# Mutating a minibinder against a DUF1064 domain-containing protein

The target is a DUF1064 domain-containing protein, with this sequence: MKKELKILNVSDEALHTYKNDVKRNYDIDEDQARRKLTRNVMLVKEFKPRGIKRGLFSKTYSYGNLKITIRHGTVIRIENVKGDPEPWDFPKKRYIELNKLLGIKDCKFSSKSYYRHFKSKNKI

The starting minibinder is: SEEDELKIAAVEMVMDSGGSKAALLRALGDLTPAEFDRFLAGNLSPEEREFQRVQYKKAKALQ

Predicted complex (target, then binder):
Amino acid sequence: MKKELKILNVSDEALHTYKNDVKRNYDIDEDQARRKLTRNVMLVKEFKPRGIKRGLFSKTYSYGNLKITIRHGTVIRIENVKGDPEPWDFPKKRYIELNKLLGIKDCKFSSKSYYRHFKSKNKI
Amino acid sequence: SEEDELKIAAVEMVMDSGGSKAALLRALGDLTPAEFDRFLAGNLSPEEREFQRVQYKKAKALQ
Repeated sequence: MKKELKILNVSDEALHTYKNDVKRNYDIDEDQARRKLTRNVMLVKEFKPRGIKRGLFSKTYSYGNLKITIRHGTVIRIENVKGDPEPWDFPKKRYIELNKLLGIKDCKFSSKSYYRHFKSKNKI
Repeated sequence: SEEDELKIAAVEMVMDSGGSKAALLRALGDLTPAEFDRFLAGNLSPEEREFQRVQYKKAKALQ
């Protein structure tokens, strides 16, 4: 018998933020975004549970600079918090394993607008 | 190799975290040229490869 992974739901607002604030995800579809967010939350729960912030109706998980707020199995808000995060690192072997278990496809820099955006800012 | 995959995964974890440009440059700078070439071996456009080469040069200059 294999343990079943619970894949998070994601609100439309959170999905929009995730696609715009994590440039690697620019063209990601909702199914893949749900799987990546599930991976990120699982890593935080397994290796940095002390960094989980409890709200009145939600929990917020810190995956580096990315704050992921969950209510009732749904990611309802995502924030890219400016500044240096607390030191964070996750076992890379576990990251790779979760990608496989969750069926996450590698969507390396598929957006030309991300490249042009970075290039124009770096010329200054 | 498996070691290359682990280092590439470290770069990807930073990219997936919404991390700053500084954090990305630090993670890229930890790659050797051979590991960086493997990072580029994915299905990237010529523009995406060139962007990453520029970032890698910046990362090495900061070390």

Every structure here is a computed model of target and binder, and every outcome is a prediction rather than a measurement.

Round 1. G18E replaces a binder loop glycine whose backbone hydrogen-bonds to target Asn80. True or false: the variant and the starting design bind about equally? Prediction: false, the variant binds far better. Glu18 keeps that bond, adds a backbone bond to target Asn65 and rests against Val81 and Lys82. The binder shifts, bringing its Asp16 into a hydrogen bond with target Tyr63. The longer side chain probably reaches surface that glycine leaves unused. This becomes the working design.

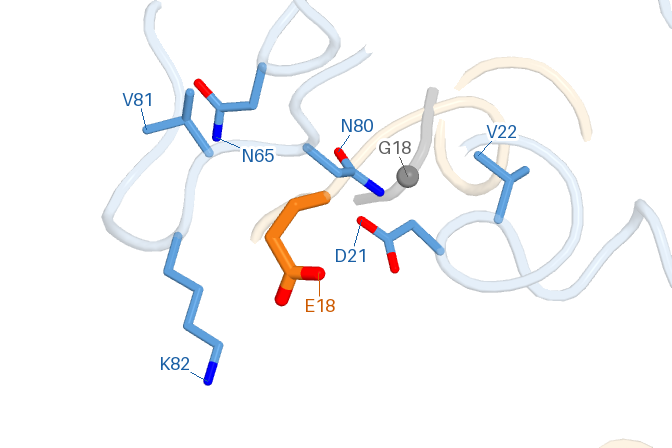
G18E near target Asn65, Asn80, Val81 and Lys82, with the old residue gray, the new one orange and the target's residues blue. The close-ups each come from a single predicted structure, whose polar contacts are dashed; some don't hold up in repeat predictions, and the text doesn't count them.

Round 2. Glu12, in the binder's first helix, lies against target Arg24 and Tyr95, forming a salt bridge with the arginine while sitting near the like-charged Asp106. Does E12Q leave binding intact? Prediction: yes, essentially untouched. Gln12 touches the same two residues, and losing the charge may trade an attraction for relief from a repulsion. The working design keeps Glu12.

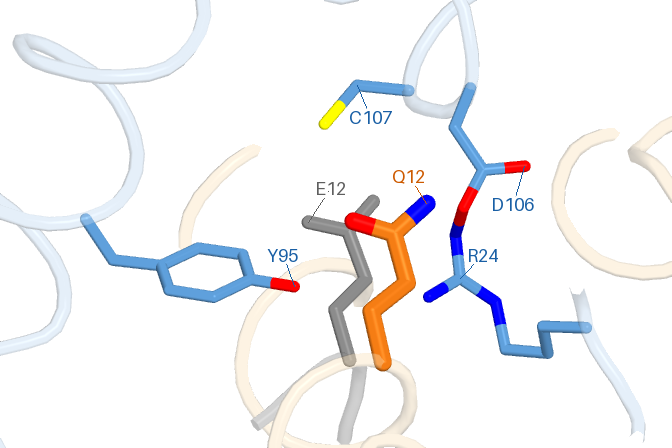
E12Q beside target Arg24, Tyr95 and Asp106.

Round 3. Binder loop residue Asn43 only grazes target Lys23 through Tyr26, along with Asp106. Would you expect N43Q to push affinity up or down? Prediction: down. Gln43 brushes the target's Asp106 to Phe109 stretch as the binder moves, and binder Glu12 loses its salt bridge to target Arg24. New contacts elsewhere apparently fail to compensate. Asn43 stays.

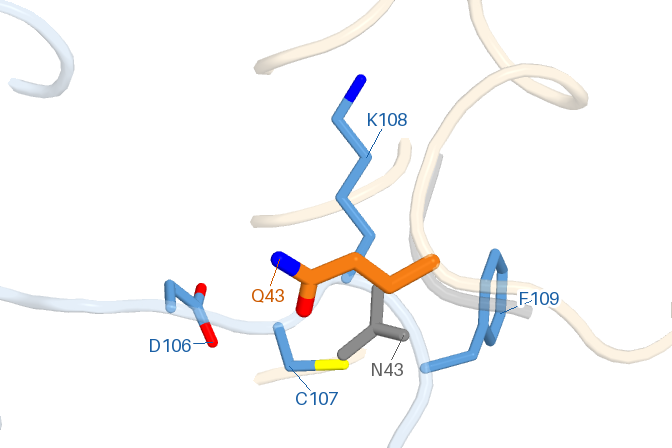
N43Q near target Asp106, Lys108 and Phe109, with the old binder laid onto the new pose.

Round 4. D4T and L6E both fall in the first helix, where Asp4 has no lasting target contact and Leu6 leans on target Lys92 and Lys93. Do they make the association less stable? Prediction: no, it becomes more stable. Thr4 stays clear of the target, and Glu6 touches both lysines. An acid plausibly suits this positive patch, although no salt bridge appears and neither mutation is tested alone. Both enter the working design.

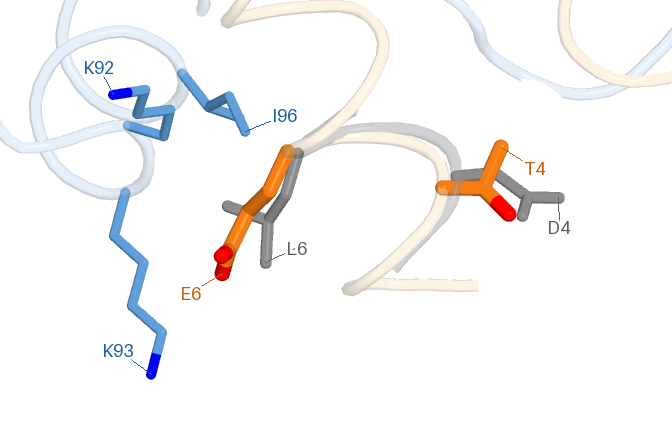
L6E and D4T, with target Lys92, Lys93 and Ile96.

Round 5. E2I replaces a glutamate near the binder's N-terminus that forms a salt bridge with target Lys93. The claim is that the variant and the working design bind about equally: true or false? Prediction: false, the variant binds worse. Ile2 finds no regular partner and the binder shifts, probably because a hydrocarbon side chain cannot replace the charge pair. Glu2 stays.

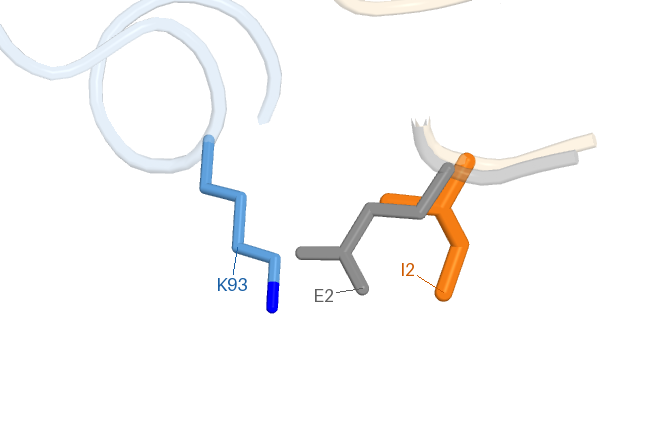
E2I and target Lys93, with the old binder laid onto the new pose.

Round 6. Asp16 in the first helix pairs with target Arg39 and hydrogen-bonds to Tyr63 and Tyr95, while Phe39 in the binder's third helix makes no steady target contact. Does binding survive D16S with F39Y? Prediction: no, it is severely impaired. The model gives no reliable placement for the binder. Losing the aspartate's polar network is the likelier cause, though F39Y may contribute. Neither is kept.

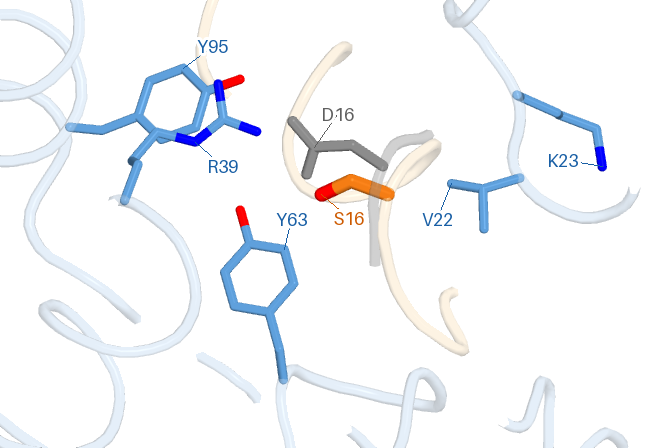
D16S among target Arg39, Tyr63 and Tyr95, with the variant laid onto the earlier pose.

Round 7. E18Q comes with F39L. In the working design, Glu18 hydrogen-bonds to the backbone of target Lys23 and, through its own backbone, to Asn65, while binder Phe39 remains off the interface. Which way does affinity move? Prediction: neither direction, it seems. Gln18 keeps the Asn65 bond, hydrogen-bonds to target Asn80 and touches Val22, and Leu39 makes no lasting contact. A neutral side chain of similar length seems able to serve at 18. The working design is unchanged.

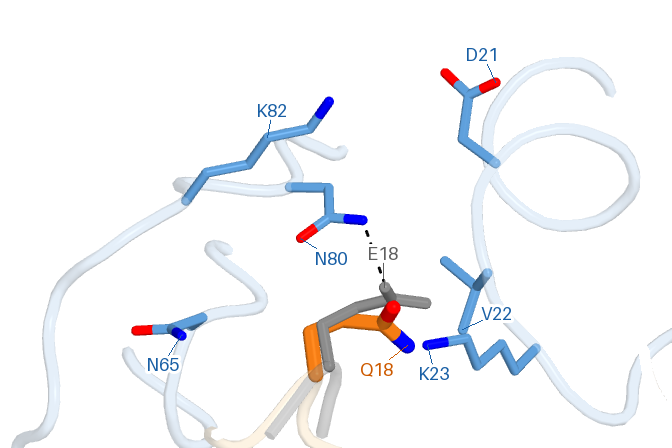
E18Q near target Val22, Lys23, Asn65 and Asn80.

Round 8. A10Q and S17T enlarge two small residues of the first helix, Ala10 against target Lys92 and Ser17 against Trp88. Is the complex less stable? Prediction: yes, it is less stable. Gln10 still touches Lys92, and Thr17 meets target Tyr63 and Leu66 as well as Trp88. The contacts alone don't explain the drop, though branched threonine may crowd the site or fit the helix poorly. Either mutation could be responsible, and both are dropped.

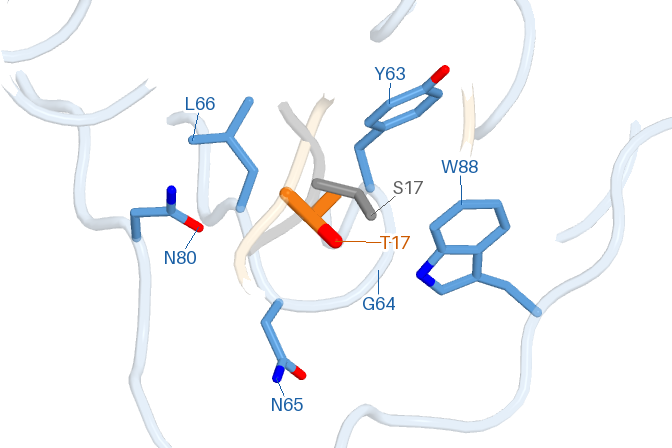
S17T beside target Tyr63, Leu66 and Trp88.

Round 9. R38L replaces an arginine in the third helix that rests on target Phe109. True or false: binding stays about the same? Prediction: false, the variant binds better. Leu38 has no steady target contact, but binder Glu48 gains a hydrogen bond to the backbone of target Arg24. The benefit looks indirect, perhaps from removing a positive charge near a lysine-rich surface. R38L joins the working design.

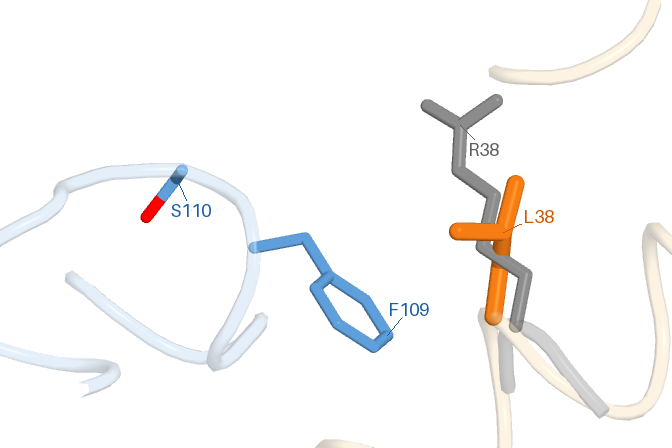
R38L near target Phe109 and Ser110.

Round 10. E5Q is paired with E18D. Glu5 in the first helix skims target Ile96 and Lys100, while Glu18 now forms a salt bridge with Lys23 and hydrogen-bonds to its backbone, Asn65 and Asn80. Is binding left intact? Prediction: no, it suffers greatly. Gln5 just brushes Ile96. Asp18 holds on to Asn65 and Asn80 but loses both polar links to Lys23, and binder Glu48 loses its bond to target Arg24. Aspartate may simply be too short, though E5Q could share the blame. Both are discarded.

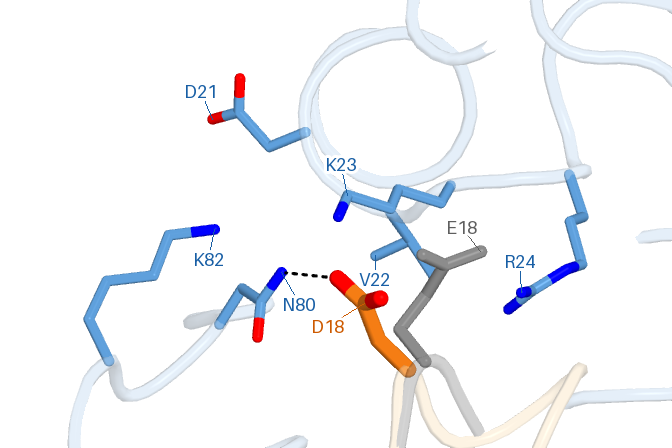
E18D near target Lys23, Arg24 and Asn80, with the old binder laid onto the new pose.

Round 11. Binder Asn43 now shares a backbone-to-backbone hydrogen bond with target Asp106. What is your guess for N43D, affinity up or down? Prediction: down. Asp43 loses steady contact and the binder shifts, pulling its Leu44 and Ser45 off target Arg24 and Tyr26. Repulsion from Asp106 is plausible, but neutral glutamine also fares worse here, so the loop may depend on asparagine's particular fit. Asn43 stays.

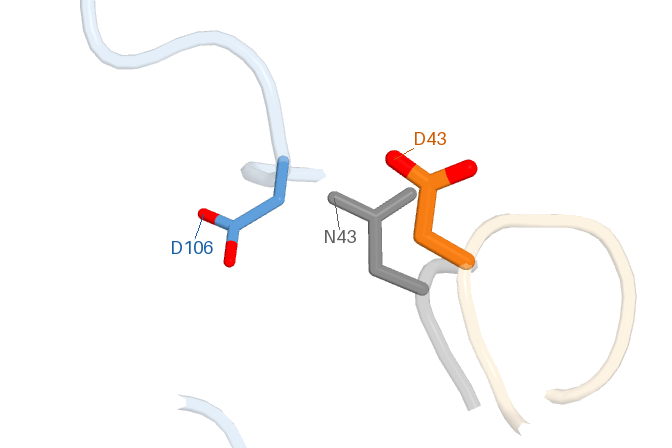
N43D and target Asp106, with the old binder laid onto the new pose.

Round 12. Ala9 in the first helix nestles among target Lys92, Tyr95 and Ile96. Does A9G destabilize the association? Prediction: yes, dramatically. No convincing bound arrangement emerges. Glycine removes a methyl group that probably fits snugly, and it also tends to loosen helices. Ala9 stays.

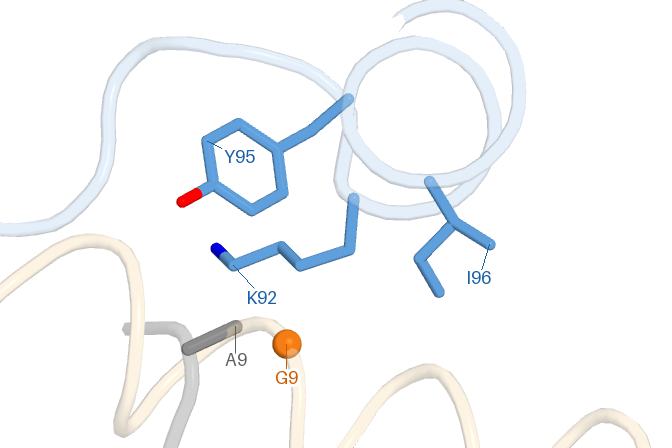
A9G among target Lys92, Tyr95 and Ile96.

Round 13. S17Y replaces a binder serine that touches target Tyr63 and Trp88 and makes a backbone-to-backbone hydrogen bond with Asn65. The variant matches the working design: true or false? Prediction: false, it binds far worse. Tyr17 lies against Asn65 and Trp88, but the backbone bond is gone, and the displaced binder loses contacts with target Lys23 and Tyr26. The ring probably needs more room than the site offers. Ser17 stays.

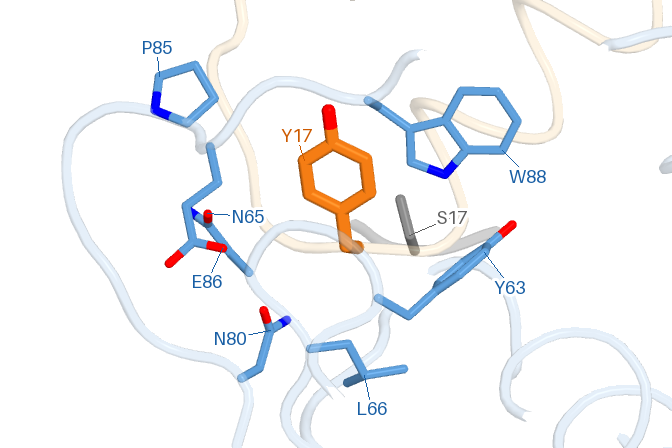
S17Y near target Tyr63, Asn65 and Trp88, with the old binder laid onto the new pose.

Round 14. A9L and N43Y alter the binder alanine tucked against target Lys92, Tyr95 and Ile96 and the asparagine bonded to Asp106. Does binding hold up? Prediction: no, it is badly impaired. The model cannot place the binder with confidence. Both sites seem particular about size, and either bulky replacement could be enough. Neither is carried forward.

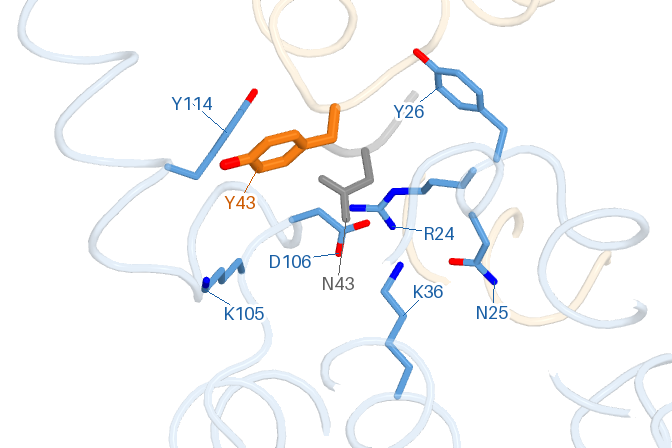
N43Y near target Arg24, Tyr26 and Asp106.

Round 15. E6G and M13V change the first helix, where Glu6 touches target Lys92 and Lys93, and Met13 lies among Trp88, Phe90, Lys92 and Tyr95. Does affinity rise or fall? Prediction: it falls steeply. No dependable pose is found. Valine probably cannot reach across the aromatic patch, and both replacements favor helices less, so their effects can't be separated. Both are dropped.

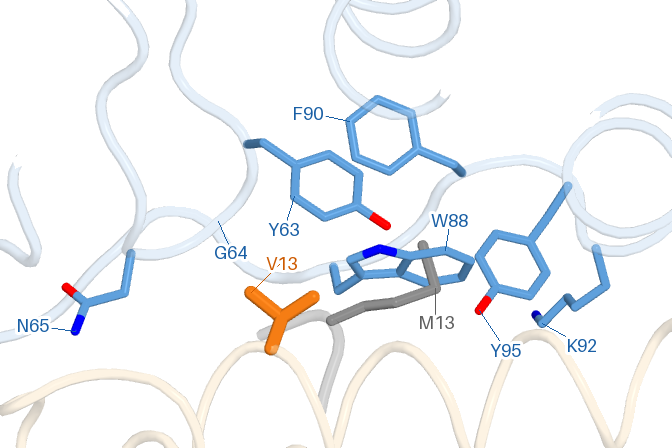
M13V among target Trp88, Phe90, Lys92 and Tyr95.

Round 16. E5I replaces the glutamate that skims target Ile96 and Lys100, and R49H changes a residue in the binder's fourth helix with no regular target contact. Is the association weakened? Prediction: yes, greatly. Ile5 settles against target Ile96, Phe109 and Phe118, while His49 stays clear. The binder moves, and its Glu12 and Met15 lose target Arg24 and Lys23 respectively. The new hydrophobic patch may draw the helix out of place, though R49H is untested alone. Neither is kept.

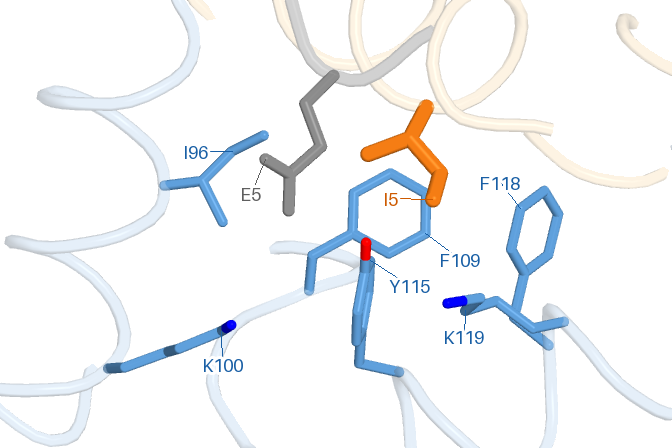
E5I near target Ile96, Phe109 and Phe118.

Round 17. E12P replaces the binder glutamate that lies on target Tyr95 and pairs with Arg24. Does it leave binding intact? Prediction: no, it impairs binding severely. The model yields no trustworthy complex. Since glutamine is tolerated here, the likely problem is proline distorting the helix rather than the lost charge. Glu12 stays.

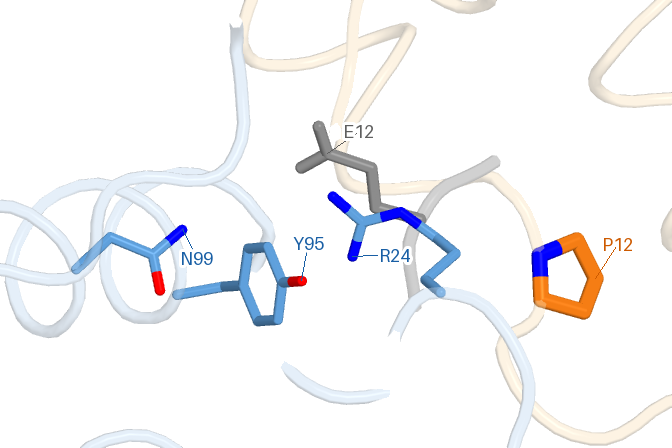
E12P near target Arg24 and Tyr95, with the variant laid onto the earlier pose.

The best design overall comes from round 9 and carries D4T, L6E, G18E and R38L. It is predicted to bind far better than the start, with a confidently modeled interface. Its sequence is: SEETEEKIAAVEMVMDSEGSKAALLRALGDLTPAEFDLFLAGNLSPEEREFQRVQYKKAKALQ

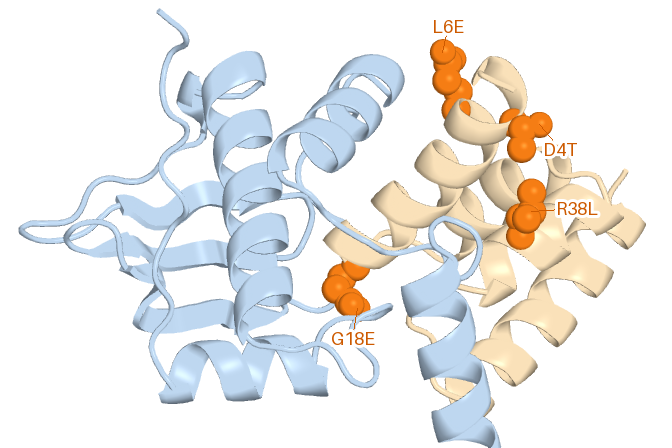
The final complex, with the target pale blue, the binder pale orange and the side chains that differ from the start as orange spheres.

The predictions favor an intact first helix with acids facing the target's basic residues: Glu2 at Lys93, probably Glu6 by Lys92 and Lys93, and probably Asp16 at Arg39. They favor a small alanine at binder position 9 and a small serine at 17, with methionine at 13 apparently suiting the target's Trp88, Phe90 and Tyr95. Positions 12 and 18 seem to accept glutamate or glutamine, and a long polar side chain at 18 can reach target Asn80 and its surroundings.

Further along the binder, the models prefer leucine to arginine at 38 and asparagine at 43, beside the stretch that meets target Arg24 and Tyr26. They argue against glycine or proline in the first helix, bulk at 17, and an acid or longer side chain at 43. Shortening 13, 16 or 18, enlarging 9 and making 5 hydrophobic also look risky, though that evidence comes only from paired mutations.